# Shaping a minibinder against an enoyl-CoA hydratase

Target, an enoyl-CoA hydratase from Acidobacteriota, possibly one domain of it: MHGPAVGIGFSYVLASDISVATREATFSQSFVRVGLMPDGGSTYFLPGLVGYARAFELMATGATIKAEEALRLGLVNHVVPREELDPMVDALAARLAAAPQPALARIKAALSRGEQERLAAALDFEAEGQADCFASSDFLEGVTAFMQKRAPVFGKGKG

Starting design, an 84-residue minibinder: SRFERFVEEFKESLRDIIRNPDVSEPARRIAREMLKALDKADPDDPEKLIKKLLDILEKYEDAGLRSAVSLIQFAMEQALMRTL

Co-folded model of the target and the binder:
């Protein structure tokens, strides 16, 4: 999983293919609050998990969501109490280790077919877009306002 | 404070860049220049610091060091996200 994972309980993405969170976990795409866009592959991964409309809303508003909503949206596979996290991860890992490894390799290959190319394209697009965001007067205003504990006023320099 | 947290988070990331032998020398040079700016930061004038940091990035981008600039931008971005 890419993008920010926030909170004590949002600890693991099992091999990037399965994610388990605790009830205390939160998730946020806060980039927009300072005039930036998400990157690190988030514009590729997030819509693949929650759909375009949800991804756009989360990114455009910078909303923080809690573990139960993340589960409902499909952002994480499982949500468990903290004390159950390690036992669940261990049990899942043991189950996968006992499964037929050639079949698991083929399943992963089929599900990820073409992903390397699509992710590379998204990363390139994100890098170009983020450079533009950094150069914008909105970034200077956003960060300054945050540091000054005031609301930002975007749109000043048409940048 | 938010300003102090950002400064400390960003300094730590920059030190990691400087200490990493796999990082290019231009990126380490930018990181050292950023650290000097952060050491002189006035907590009563965060805008001045941010402008200085952005001016440094622009200088090296104009010199054609896009990859090194991108690494420093990413470090700044991560420090900001950890502060938000």

The site is a largely helical surface. Binder helices 3 and 4 cover a hydrophobic stretch of the target that includes F134, F139, L140 and V143, while helix 1 meets target F146 and M147. Helix 4 and the binder's tail also reach target F31 and V34, near the acidic D39.

All structures here are models, so every binding effect is a prediction rather than a measurement. Each round alters the parent, meaning the best design so far. Changes always refer to binder residues.

## Helix 1, helix 4 and the tail

Round 1. F10, in helix 1, has no stable contact with the target. What is the predicted binding outcome of F10->L?

Result: No meaningful shift, and the parent stays. L10 makes no stable contact either, so the target probably has little to distinguish between these hydrophobic side chains.

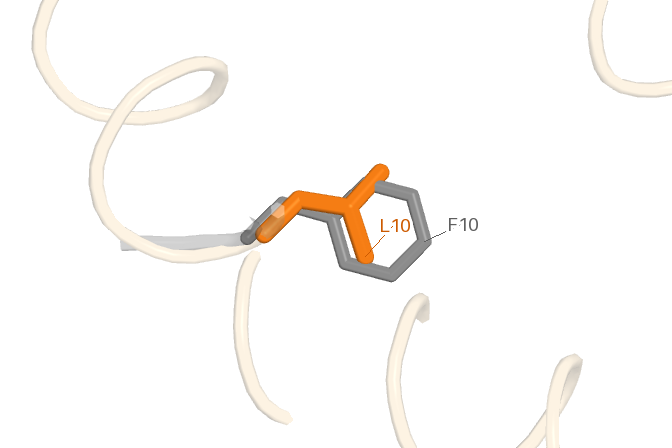
F10->L, with the old side chain in gray and the new in orange; target residues are blue in the close-ups, but none is near enough to appear here. In every panel, a dashed line is a polar contact in that particular model; the description keeps to bonds found in a majority of the models.

Round 2. Q73, in helix 4, rests against target F134. Is the Q73->W variant predicted to retain, exceed or fall short of the parent's binding?

Result: It falls short and is dropped. W73 reaches target L36 and F139 as well as F134. Added hydrophobic contact often helps, but the rigid indole may fit this space poorly.

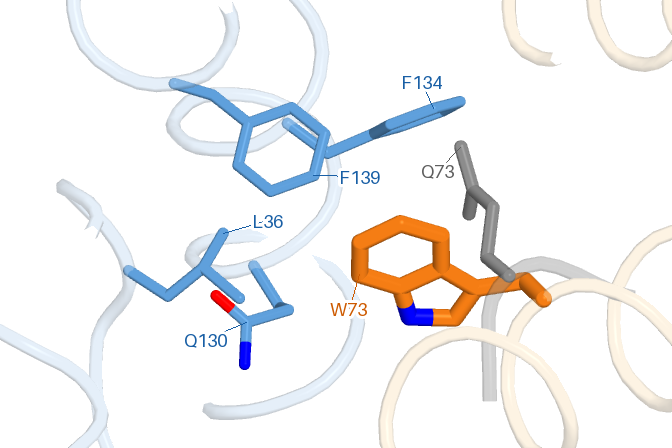
Q73->W with target L36, Q130, F134 and F139.

Round 3. Q73 touches target F134, and L84, at the binder's tail, touches target V34 and F146. With Q73->R and L84->M together, is binding expected to be better or worse than the parent's?

Result: Better, and this variant becomes the parent. R73 lies along target Q130, A131 and F134, while M84 keeps the leucine's partners and adds R33. Binder L57 and M76 also gain contact with target F134, and binder R2 with target M147. Long, flexible side chains may follow this surface more closely, though neither change can be credited alone.

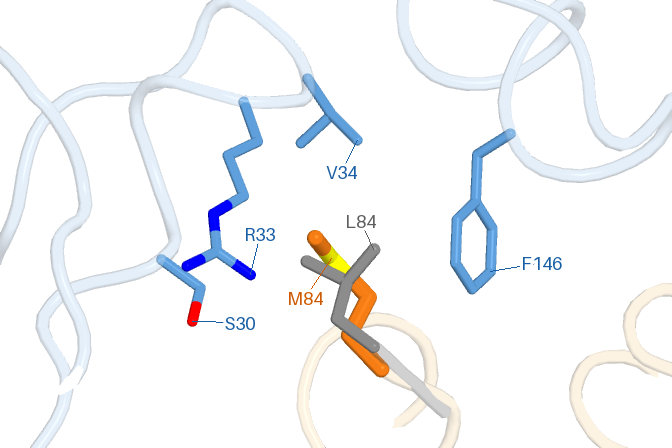
L84->M with target S30, R33, V34 and F146.

Round 4. In the new parent, E77 of helix 4 touches target F31 and F134 and hydrogen-bonds to Q130, but sits near the like charge of D39. What is the predicted outcome of E77->Y?

Result: A large reduction, so E77 stays. Y77 meets target F31 and L36, giving up F134 and the hydrogen bond. Binder L57 loses target F134, and binder R73 loses target Q130. The charge repulsion is gone, but the ring probably disturbs the surrounding fit.

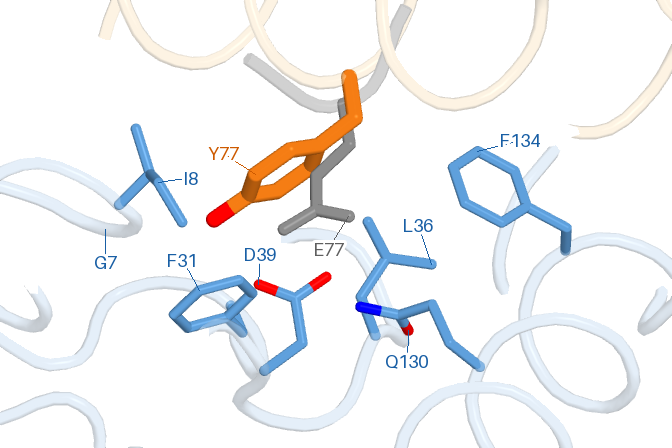
E77->Y with target F31, L36, D39, Q130 and F134 among its neighbors.

## Helices 3 and 4 around the hydrophobic stretch

Round 5. I50, in helix 3, sits against target L140 and V143. In the prediction, does I50->K retain, exceed or fall short of the parent's binding?

Result: It falls far short and is discarded. The variant cannot be placed reliably on the target, so its contacts are unknown. A likely cause is the cost of putting a charge, stripped of water, against two hydrophobic side chains.

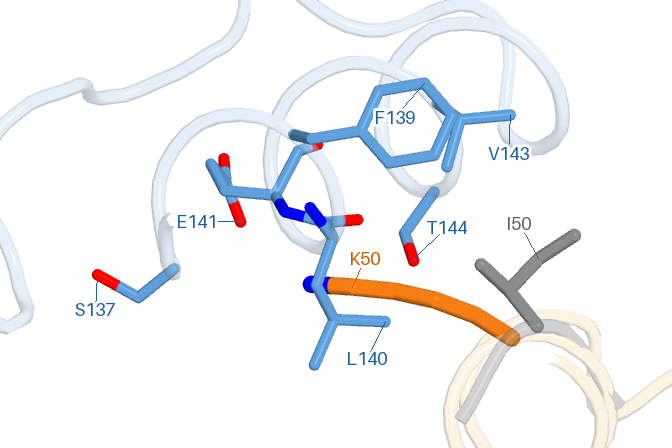
I50->K laid onto the parent's pose, with target F139, L140, V143 and T144 among the residues drawn.

Round 6. M76, in helix 4, contacts target F134 and F139. Is the M76->F variant expected to bind better or worse than the parent?

Result: Neither; it is about the same, and M76 stays. F76 touches the same rings. Both sulfur-containing and aromatic side chains pair well with phenylalanine, which may explain the tolerance.

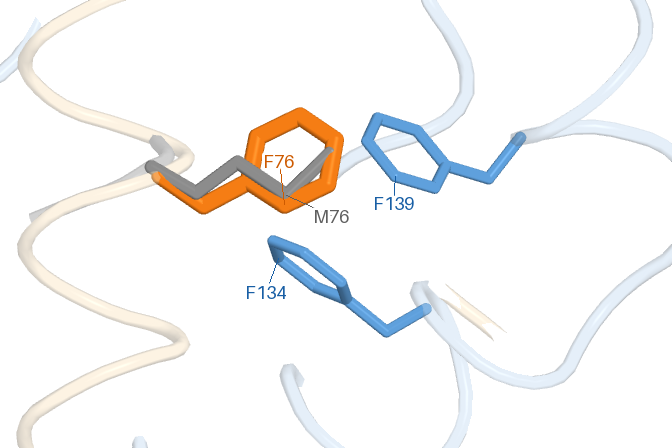
M76->F with target F134 and F139.

Round 7. I56, in helix 3, forms no lasting target contact. What does I56->V do to predicted binding?

Result: Nothing appreciable, and the change is not kept. V56 is likewise out of contact. Binder L54 gains target F134 and binder E77 loses target F31, with no evident net effect.

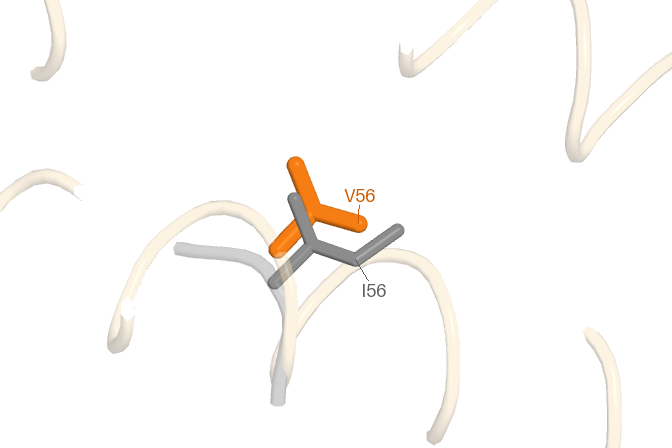
I56->V, with no target residue close enough to draw.

Round 8. R66, in helix 4, also lacks a consistent partner on the target. Does the modeled binding of R66->K retain, exceed or fall short of the parent's level?

Result: It retains it, and the parent is unchanged. K66 preserves the positive charge and finds no partner either, so a neutral outcome is plausible. Binder L54 again picks up target F134.

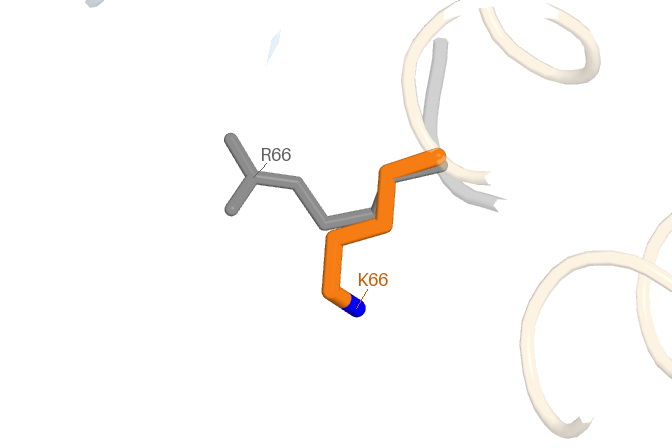
R66->K, with no target residue in range.

Round 9. L54, in helix 3, leans on target F139. Is L54->Y predicted to bind better or worse than the parent?

Result: Much worse, so L54 stays. Y54 leaves F139 for target F134 and A135, hydrogen-bonding to the A135 backbone. In helix 4, L80 loses target F139, E77 loses F134 and R73 loses Q130. The larger ring seems to loosen the neighboring packing by more than a hydrogen bond can repay.

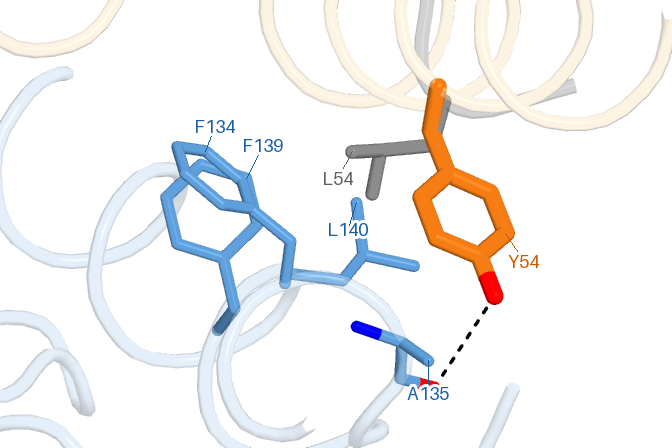
L54->Y with target F134, A135, F139 and L140.

Round 10. K51, in helix 3, touches target L140. What is the computed binding outcome of K51->R?

Result: No real shift, and K51 stays. R51 also touches L140, and binder M81 gains contact with target G7. Either residue can presumably lay its hydrocarbon stem on the leucine while its charge remains in water.

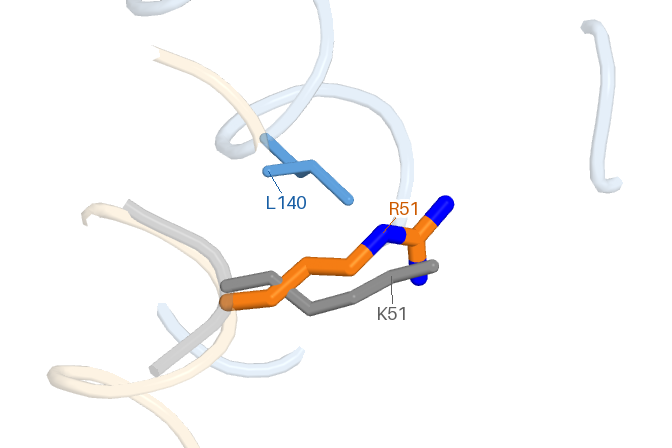
K51->R with target L140.

## The F146 edge and the face of helix 4

Round 11. R2, in helix 1, hydrogen-bonds to the backbone of target F146 and touches F146, M147 and K149; K51 touches target L140. Is a variant with R2->N and K51->R predicted to retain, exceed or fall short of the parent's binding?

Result: It retains it, and neither change is kept. N2 preserves the hydrogen bond and the F146 and M147 contacts but loses K149, while R51 stays on L140. Since K51->R alone is neutral, arginine's length and charge appear dispensable at position 2.

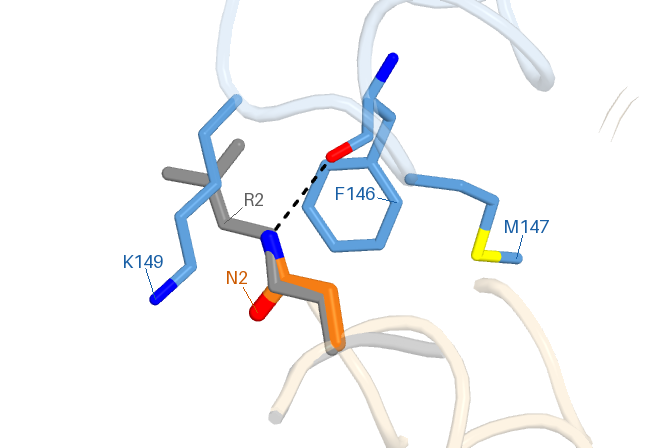
R2->N with target F146, M147 and K149.

Round 12. In helix 4, R73 contacts target Q130, A131 and F134, and M81 contacts target F31. With R73->K and M81->R, is binding expected to be better or worse than the parent's?

Result: Worse, and both changes are dropped. R81 keeps F31 and forms a salt bridge with target D39, but K73 holds only F134. Binder L57 and M76 lose target F134, and binder E77 loses its hydrogen bond to target Q130. These losses may outweigh the salt bridge, though the two changes cannot be judged separately.

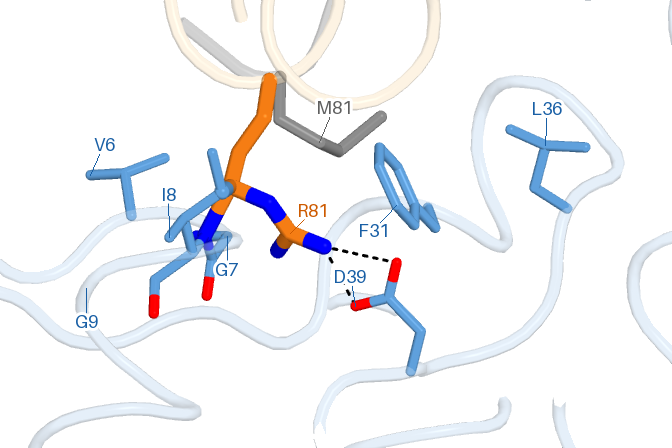
M81->R with target G7, F31, L36 and D39 among its neighbors.

Round 13. R2 has its backbone hydrogen bond and its contacts with target F146, M147 and K149. E77 touches target F31 and F134 and bonds to Q130, close to D39. What is the predicted outcome of R2->M with E77->F?

Result: A large reduction, and the parent stands. M2 keeps F146 and K149 but loses M147 and the hydrogen bond. F77 meets target F31 and L36, as tyrosine did, and binder L57 again loses target F134. That resemblance makes the ring the likelier cause, although R2->M is not tested alone.

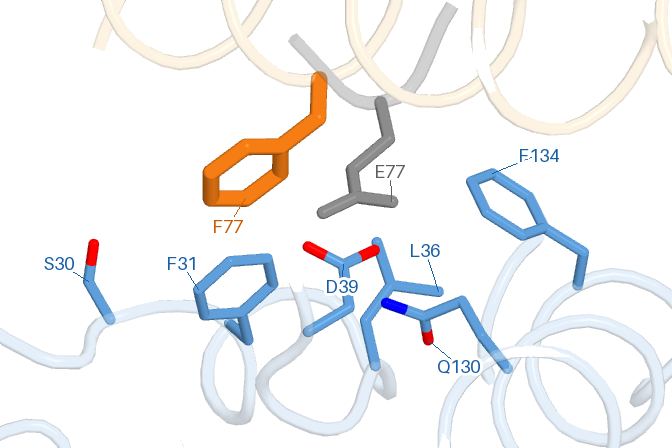
E77->F with target F31, L36, D39, Q130 and F134 among the residues drawn.

Round 14. R2 again starts from target F146, M147 and K149, with its hydrogen bond to the F146 backbone. Is R2->V expected to retain, exceed or fall short of the parent's binding?

Result: It retains it, and R2 stays. V2 touches F146 and M147 without the hydrogen bond, and binder F3 gains target M147. The bond therefore seems inessential, which supports the suspicion of F77 in the previous round.

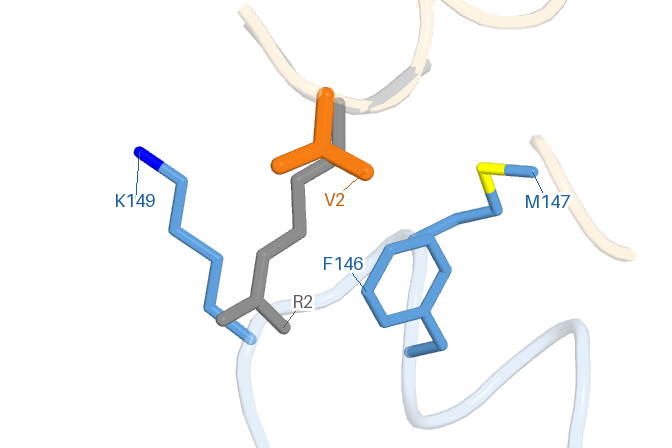
R2->V with target F146, M147 and K149.

Round 15. E77 lies against target F31 and F134, bonded to Q130 and near the negative D39. Is E77->S predicted to bind better or worse than the parent?

Result: Better, and it becomes the parent. S77 keeps F134 and hydrogen-bonds to target D39. Binder Q78 also bonds to D39, F74 reaches target G40 and M84 reaches target S30, although R73 loses target Q130 and L80 loses target V34 and F146. Tyrosine removed the charge too, so charge relief alone is an unlikely explanation. Serine's small size probably lets helix 4 settle beside D39, with its hydroxyl as a partner for the acid.

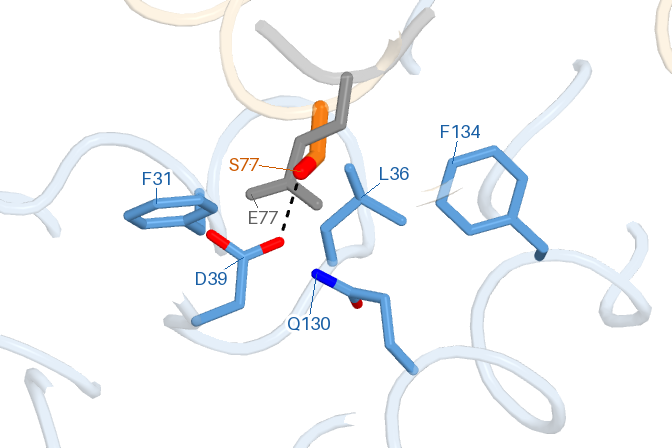
E77->S with target F31, L36, D39, Q130 and F134.

Round 16. In helix 4, S70 only grazes target A127, and T83 rests on target F146. What is the predicted binding outcome of S70->R with T83->S?

Result: No meaningful shift, so neither is adopted. R70 lies against A127 and forms a salt bridge with target D124, while S83 keeps only a faint contact with F146. A gain and a loss may cancel, or both may be minor.

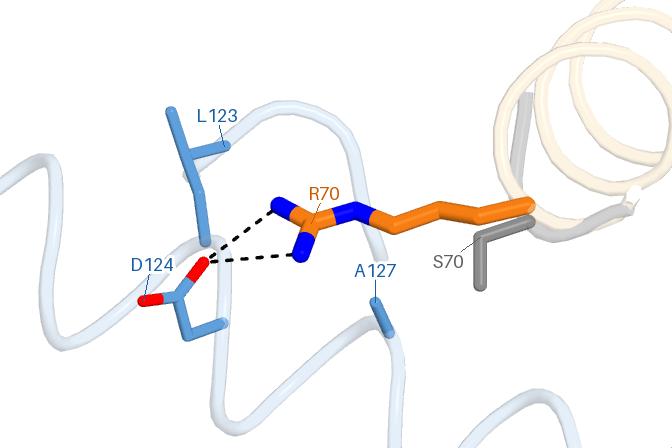
S70->R with target L123, D124 and A127.

## The interface as a whole

The best design is the variant from round 15, carrying Q73->R, E77->S and L84->M. Its modeled interface is confident, and it is predicted to bind far better than the starting design.

Final design: SRFERFVEEFKESLRDIIRNPDVSEPARRIAREMLKALDKADPDDPEKLIKKLLDILEKYEDAGLRSAVSLIRFAMSQALMRTM

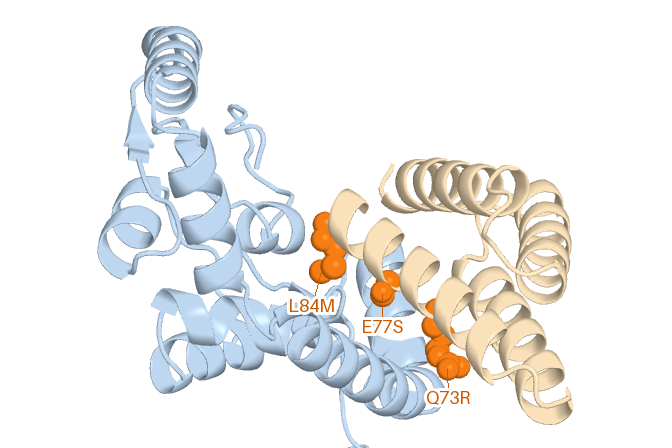
The final complex, with the target in pale blue, the binder in pale orange and the side chains that differ from the start as orange spheres.

The predictions favor a close hydrophobic fit over target F134, F139, L140 and V143, supplied by binder I50, L54, L57, M76 and L80. Aliphatic side chains suit positions 50 and 54, while 76 accepts methionine or phenylalanine. Near target D39 they favor a small, uncharged hydrogen-bonding residue at 77, with Q78 bonding alongside it. Arginine at 73 and methionine at 84 are favored as a pair. Positions 2 and 51 touch the target but tolerate the alternatives N or V and R, respectively, and conservative changes at 10, 56 and 66 make little difference.

The predictions argue against a positive charge at 50, an acid beside target D39, and large rings such as Y54, W73 or an aromatic residue at 77. They also give no reason to trade existing packing for a new salt bridge or hydrogen bond.